The starting design was a nanobody set against a DUF1652 domain-containing protein from Pseudomonas, with CDR3 supplying most of the interface.

Target: MTSNMDLRPIIEAAFLPMKCVCDFVSAGLMTIRISNPVTETEEFTFTGIDTTALVTIRDIVGLILEVKAEMRLRRSAFYLHPRGR

Starting nanobody: EVQLVESGGGVVQPGRSLRLSCAASGFTFSSARMHWVRQAPGKGLEWIGNINKRGNTNYNPSLKSLVTISRDDSTNTLYLQMNSLRAEDTAIYYCARGRRFEIDDPSSPESIAYWGKGTLVTVSS

Modelled complex:
């Protein structure tokens, strides 16, 4: 079982060079905020993440991959089309 | 590797009941929000409902009286009970695993991270 301290460095490193901050807003809930490291502009926010569901390293990797996929979709939708479902 | 394998589909007469199963693997099932979605021939995706890790369910209001979603965490199995089936319930039924982060509309396909392959239910009079 992974502690909050173990979660933070793993997740935050996964989004480099973007700045990633894990905010533990209440018991069992986390928000991931992803910012441009040059402008300090917050570009993405992912809320409602249930940390009690992050039981194994595979769960943590799953979260990271889902967030990255969503970031890609939001960037693509900005240009011309809705998400590529 | 995430796998979602639906079963229990087939041809059924109107007015009958049917229970669909979904065998899940490759993730911690007991911690996941799970969904059922269907697609009738020539129509778009229709969200049926979901169930969270605590067993709390939400349903499409138009289907609420006809369906029940349940889960068995000991067998990593999601269930859909459908009652009083009609011809318009003919569809491919998909088991789905929800995203680990919040989406504005939990009934939207965008709330789903992984899809099963689907099982066909044909309600034939």
């Amino acid at each position: 079982m992974t502690s909050n301290m173990d979660l933070r460095p793993i997740i935050e490193a996964a989004f480099l060079p973007m700045k990633c901050v894990c905010d533990f807003v209440s018991a069992g809930l986390m928000t991931i905020r992803i910012s441009n490291p040059v402008t300090e502009t917050e570009e993405f926010t992912f809320t409602g993440i249930d940390t009690t569901a992050l039981v194994t390293i595979r769960d943590i990797v799953g979260l990271i991959l889902e967030v990255k996929a969503e970031m890609r979709l939001r960037r693509s939708a900005f240009y011309l089309h809705p998400r590529g479902r | 590797e995430v796998q979602l394998v639906e079963s229990g589909g087939g041809v059924v007469q109107p007015g009958r009941s049917l229970r669909l199963s979904c065998a899940a693997s490759g993730f911690t099932f007991s911690s996941a929000r799970m969904h059922w979605v269907r697609q009738a021939p020539g129509k778009g995706l229709e969200w049926i409902g979901n169930i969270n890790k605590r067993g709390n369910t939400n349903y499409n209001p138009s289907l609420k009286s006809l369906v029940t979603i349940s889960r068995d965490d000991s067998t990593n199995t999601l269930y859909l009970q459908m009652n009083s089936l009609r011809a318009e319930d003919t569809a491919i039924y998909y088991c789905a695993r929800g995203r680990r982060f919040e989406i504005d509309d939990p009934s939207s396909p965008e709330s789903i991270a992984y899809w099963g392959k689907g099982t066909l239910v044909t309600v034939s009079s």

CDR3 lay across an acidic target helix bearing Asp59, Glu66 and Glu70 and reached the stretch from Phe46 to Ile49. CDR1 and CDR2 met the target loop around Asp50 to Ala53. Numbering is sequential along each chain, not by an antibody scheme. All structures and outcomes here were computed, with no affinity measured. Each round made replacements in the best nanobody so far, called the reference.

## Round 1: Phe101→Arg

Phe101 rested against the target's Phe46, Ile49, Glu66, Val67 and Glu70. The predicted affinity of the arginine variant came out far behind the reference. The model could not place it reliably, probably because a charge suited this partly hydrophobic patch poorly.

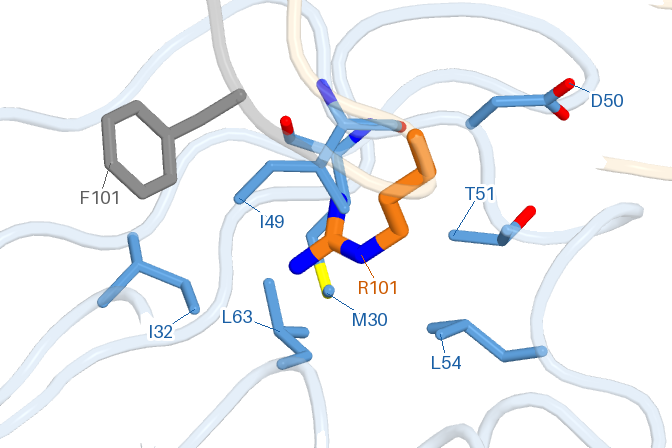
Phe101→Arg overlaid on the earlier pose near target Ile49, Leu54 and Leu63, with the old side chain gray, the new orange and target residues blue. In every panel, a dashed line is a polar contact in that particular model; a bond that most other predictions lack is treated as absent in the text.

## Round 2: Thr28→Lys

Thr28 hydrogen-bonded to target Asp59. The bottom line on lysine was poorer predicted binding. Despite the nearby acid, no dependable arrangement emerged, leaving the cause unclear.

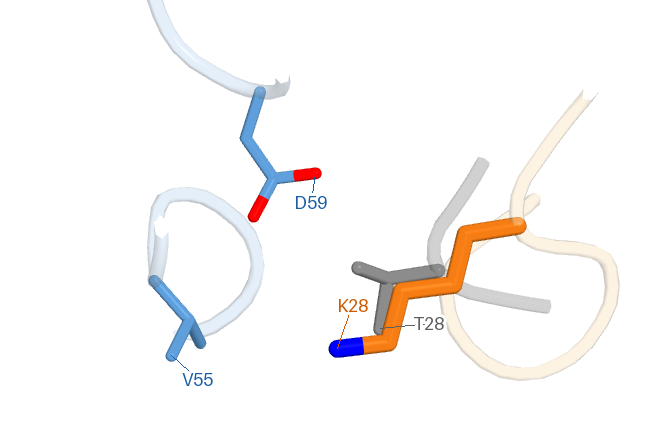
Thr28→Lys beside target Val55 and Asp59.

## Round 3: Ser31→Trp, Arg100→Lys and Phe101→Lys

Ser31 touched target Ala53, and Phe101 occupied the hydrophobic patch. Arg100 formed salt bridges with target Asp59 and Glu66 and lay against Gly62 and Leu63. Together, the replacements were predicted to reduce affinity sharply. The complex became uncertain; losing Phe101 plausibly contributed, though the effects could not be separated.

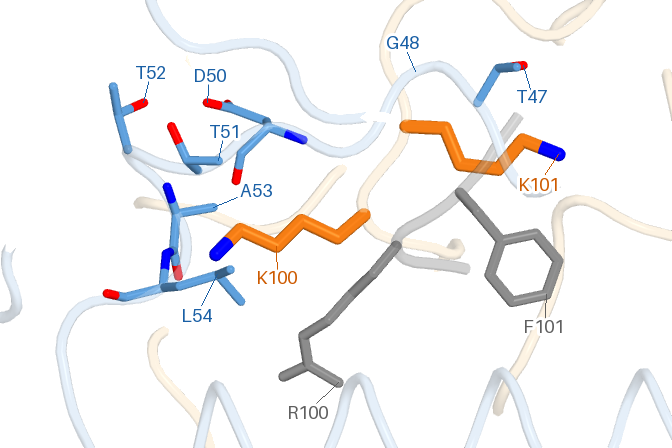
Arg100→Lys and Phe101→Lys overlaid on the earlier pose near target Thr47, Asp50 and Ala53.

## Round 4: Glu110→Asp

Glu110 leaned on target Arg83 in a salt bridge. The aspartate variant came out about even with the reference in computed affinity and was not kept. The contacts survived, so the shorter acid apparently sufficed.

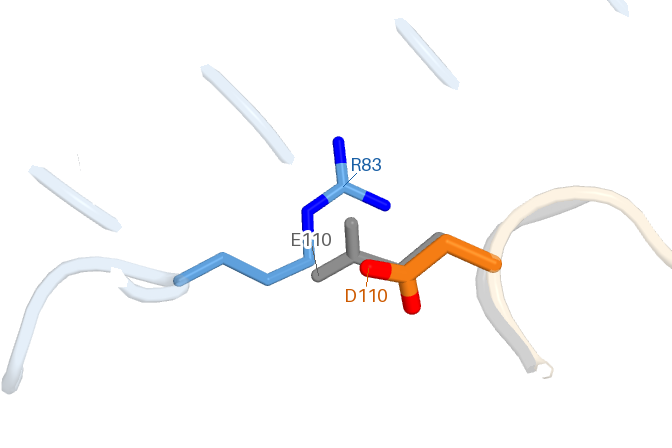
Glu110→Asp beside target Arg83.

## Round 5: Arg100→Gln

Arg100 bridged target Asp59 and Glu66. For glutamine, the prediction was poorer binding. It still touched Leu63 and hydrogen-bonded to Glu66, suggesting that neutral contacts could not make up for the salt bridges.

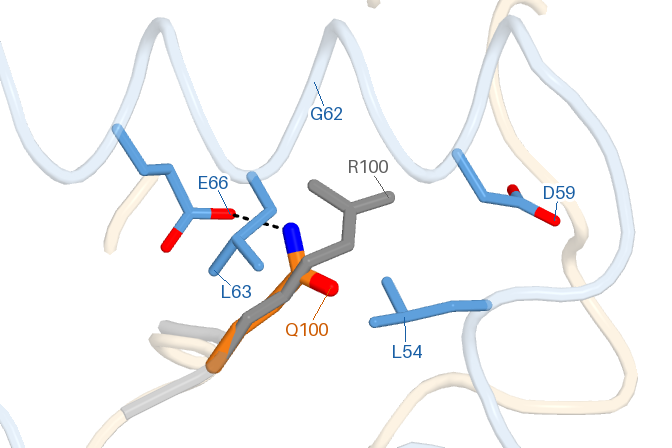
Arg100→Gln among target Asp59, Leu63 and Glu66.

## Round 6: Lys53→Asp

Lys53, in CDR2, paired with target Asp50 and hydrogen-bonded to Thr52. Aspartate was predicted to reduce affinity. Those interactions vanished, and its negative charge sat near Asp50, probably repelling it.

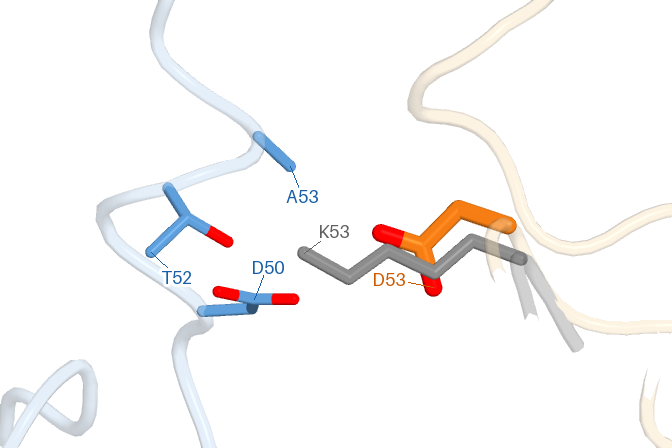
Lys53→Asp beside target Asp50 and Thr52.

## Round 7: Arg100→Ala

Arg100 engaged the target helix through side chain and backbone. The alanine variant fell behind the reference in modelled affinity. Only the backbone hydrogen bond to Glu66 remained, implying that arginine's reach and charge mattered.

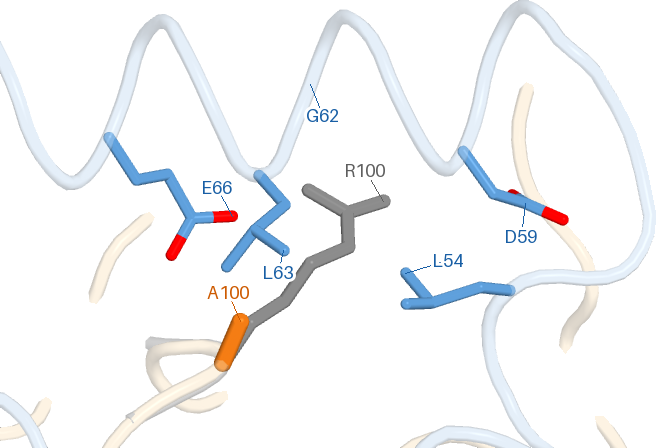
Arg100→Ala among target Asp59, Leu63 and Glu66.

## Round 8: Ser31→Glu

Ser31, in CDR1, sat against target Ala53. The upshot of glutamate was weaker predicted binding. It approached target Asp59, which lost its salt bridge to binder Arg100. Repulsion likely outweighed a new bridge from binder Arg99 to target Glu70.

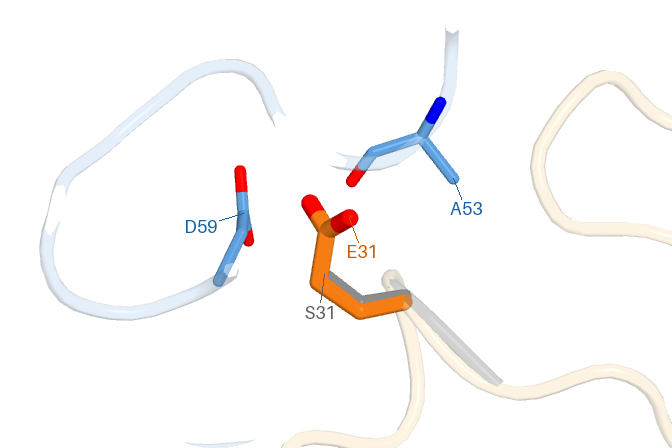
Ser31→Glu near target Ala53 and Asp59, with the old binder overlaid on the new pose.

## Round 9: Ala32→Leu

Ala32, in CDR1, had no consistent target contact. Leucine was predicted to enhance affinity, and this variant became the reference.

Leu32 only grazed target Ala53, so the benefit may have been indirect. The binder gained a Thr28 backbone hydrogen bond to target Asp59 and an Arg99 salt bridge to target Glu70. Its Arg100 shifted packing from target Gly62 to Asp59, while its Ala113 eased off Glu66.

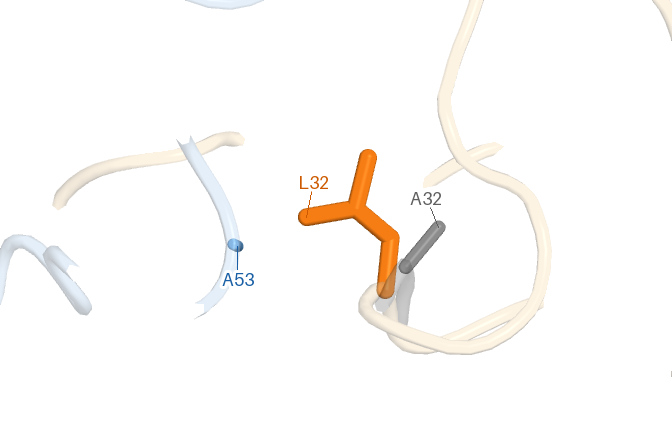
Ala32→Leu beside target Ala53.

## Round 10: Arg99→Lys

Arg99, in CDR3, now paired with target Glu70. The lysine variant came out ahead in predicted affinity and was carried forward. The bridge persisted, binder Leu32 settled against target Ala53, and binder Arg100 packed less against Asp59. Lysine may have delivered the same charge with an easier fit.

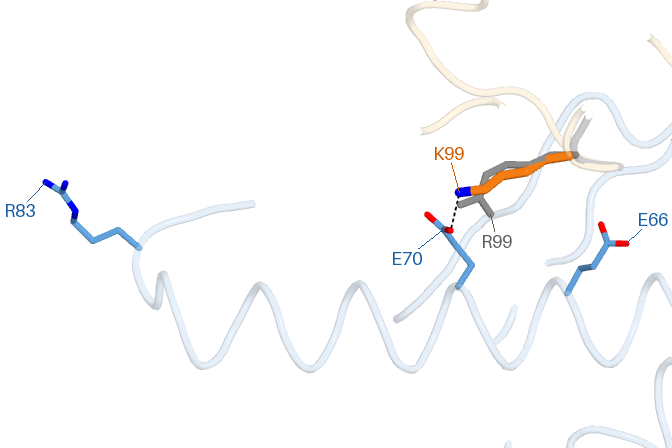
Arg99→Lys near target Glu66, Glu70 and Arg83.

## Round 11: Lys99→Arg, Arg100→Phe and Glu102→Gln

Lys99 and Arg100 paired with the target helix's acids, while Glu102 hydrogen-bonded to target Thr47 through backbone and side chain. The bottom line was poorer computed binding.

Phe100 packed broadly, including against target Ala53, Leu54 and Leu63, but positions 99 and 100 lost their salt bridges and Gln102 kept only the backbone bond. Added packing apparently did not compensate, though no single replacement could be blamed.

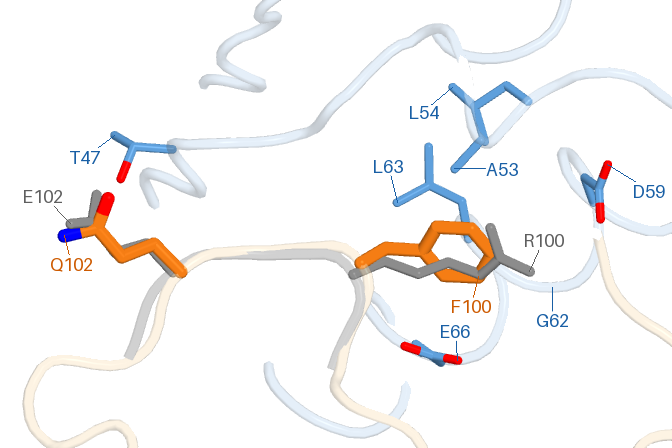
Arg100→Phe and Glu102→Gln near target Thr47, Asp59, Leu63 and Glu66.

## Round 12: Ile103→Tyr

Ile103, in CDR3, just brushed target Glu70. Tyrosine was predicted to lower affinity. It made no firmer contact, and binder Glu102 lost its side-chain bond to target Thr47, perhaps because the ring disturbed the loop.

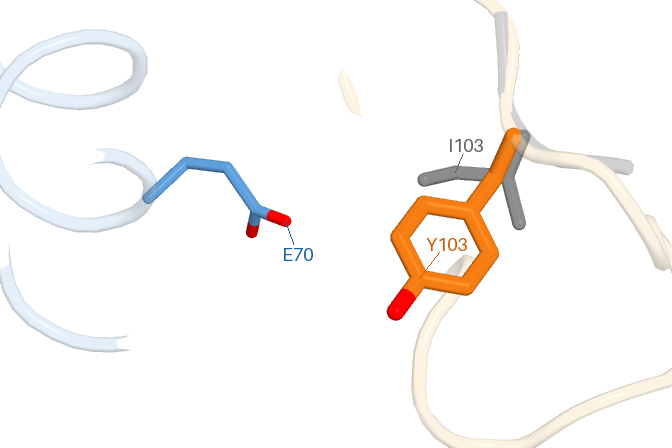
Ile103→Tyr beside target Glu70.

## Round 13: Thr28→Val, Asp104→Pro and Asp105→Asn

Thr28 touched target Val55 and hydrogen-bonded to Asp59; the CDR3 aspartates had no lasting target contact. The variant's modelled affinity came out ahead, making it the reference.

Val28 nestled against target Ala53 and Val55, while Pro104 and Asn105 stayed off the interface. Binder Arg100 traded its Asp59 bridge for a hydrogen bond to the target's Ala53 backbone. Binder Ser31 bonded to target Thr52, and Glu102 pressed against target Thr47. Nonpolar packing and less negative charge near an acidic target may have helped, but no replacement was tested alone.

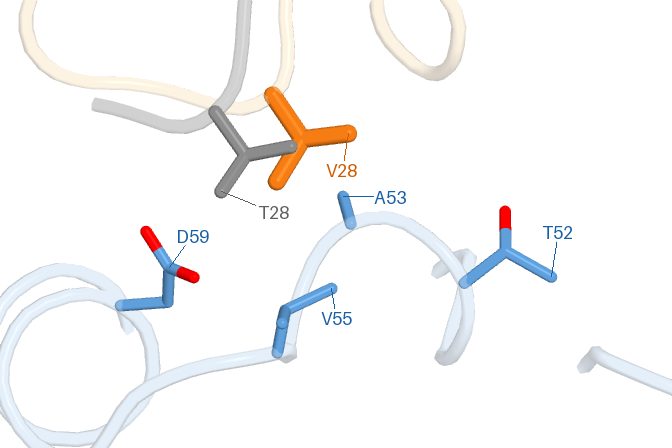
Thr28→Val near target Ala53, Val55 and Asp59.

## Round 14: Arg100→Lys

Arg100 now linked the target's Ala53 backbone to Glu66, lying along Leu63. For lysine, the verdict was far poorer predicted binding. It paired with target Asp59 instead, the nanobody shifted, and CDR1 lost contacts with target Thr52, Ala53 and Val55. Charge alone apparently could not replace arginine's branched hydrogen-bonding group.

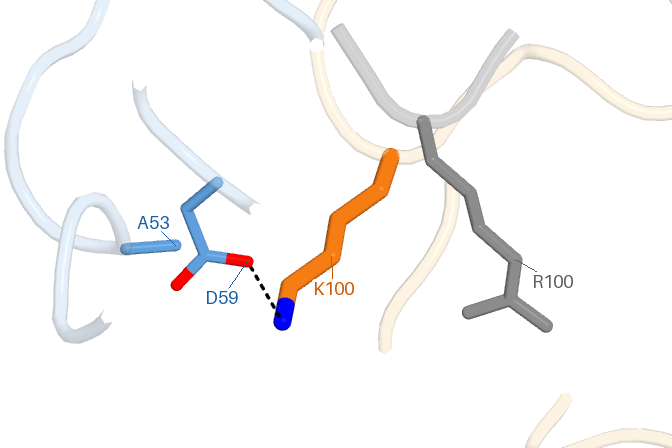
Arg100→Lys near target Ala53 and Asp59, with the old binder overlaid on the new pose.

## Round 15: Arg100→Asn

The reference's Arg100 spanned target loop and helix. Asparagine was predicted to reduce affinity greatly. It held only hydrogen bonds to target Glu66, being uncharged and probably too short to reach Ala53.

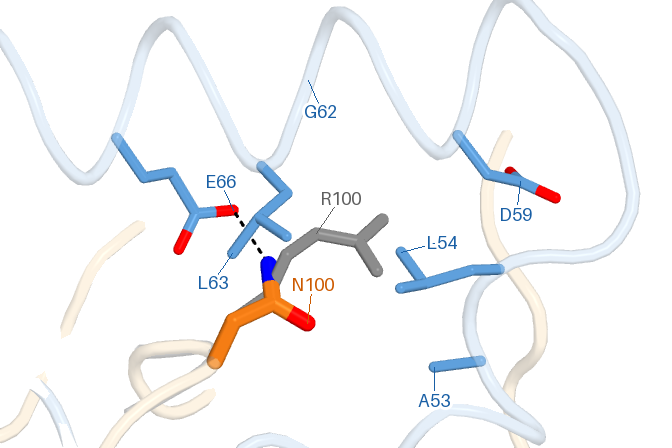
Arg100→Asn among target Ala53, Leu63 and Glu66.

## Round 16: Glu102→Ser

Glu102 hydrogen-bonded to target Thr47 and lay against it and Gly48. The serine variant came out roughly even in predicted affinity and was not adopted. It kept the backbone pairing, likely the important part, and its hydroxyl bonded to Thr47's backbone.

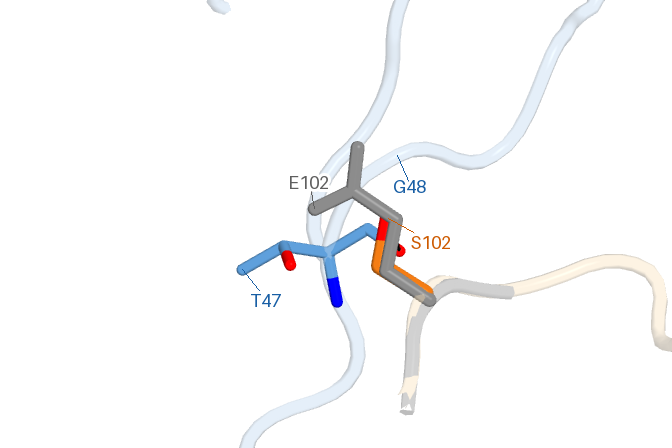
Glu102→Ser beside target Thr47 and Gly48.

## Round 17: Ala113→His

Ala113, late in CDR3, only skimmed target Glu66. The bottom line on histidine was much poorer modelled binding. It pressed on Glu66 and binder Phe101 gained contact with target Ile49, but Arg100 lost its bond to target Ala53. Crowding near Glu66 may have displaced that arginine.

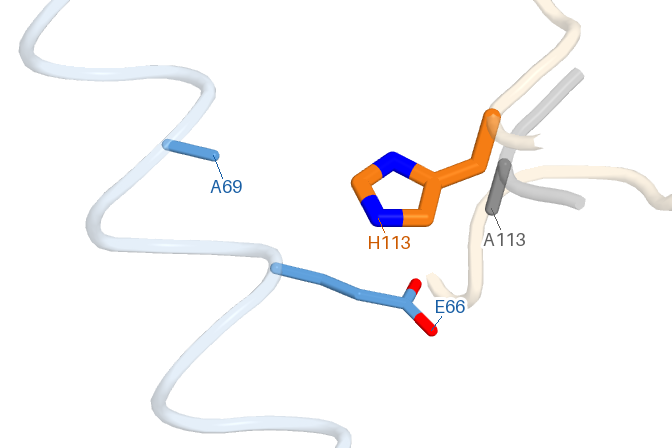
Ala113→His beside target Glu66 and Ala69.

## Round 18: Glu102→Tyr

Glu102 still contacted target Thr47 and Gly48. Tyrosine was predicted to roughly preserve affinity, and the reference stood. Only the backbone bond to Thr47 remained, again suggesting that this side chain mattered little.

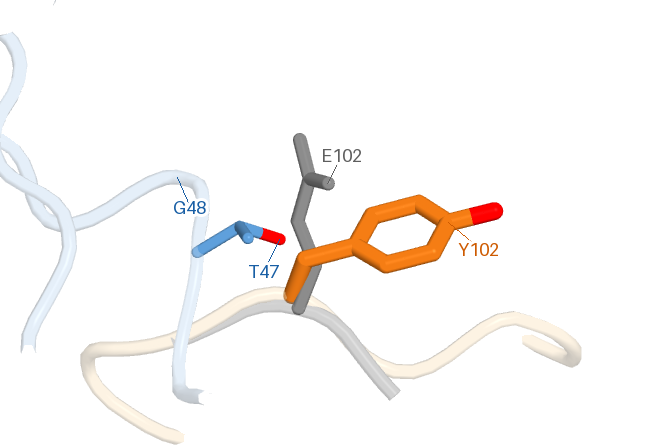
Glu102→Tyr beside target Thr47 and Gly48.

## The best design and what the target wants

The best design came from round 13 and carried Thr28→Val, Ala32→Leu, Arg99→Lys, Asp104→Pro and Asp105→Asn. It was predicted to bind far better than the start, with a confidently modelled interface.

Final nanobody: EVQLVESGGGVVQPGRSLRLSCAASGFVFSSLRMHWVRQAPGKGLEWIGNINKRGNTNYNPSLKSLVTISRDDSTNTLYLQMNSLRAEDTAIYYCARGKRFEIPNPSSPESIAYWGKGTLVTVSS

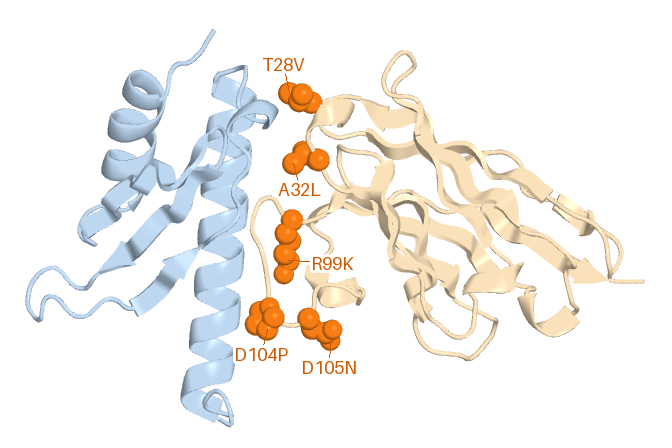
The final complex, with the target pale blue, the binder pale orange and side chains changed from the start as orange spheres.

The predictions favored a binder built around Arg100, reaching from the target's Ala53 backbone to Glu66, and Phe101, covering target Phe46 and Val67. Around these, they favored positive side chains facing target acids: Lys53 at Asp50 and Lys99 at Glu70, alongside the never-varied Arg97 at Glu66. In CDR1, the preferred design set nonpolar Val28 and Leu32 against the target loop around Ala53, with small, polar Ser31 bonding to target Thr52. Binder position 102 tolerated varied side chains while its backbone held Thr47, and position 110 accepted either acid.

The predictions disfavored acids at binder positions 31 and 53, lysine at 28, positive charge at 101, bulky rings at 103 and 113, and every replacement tried for Arg100, even lysine.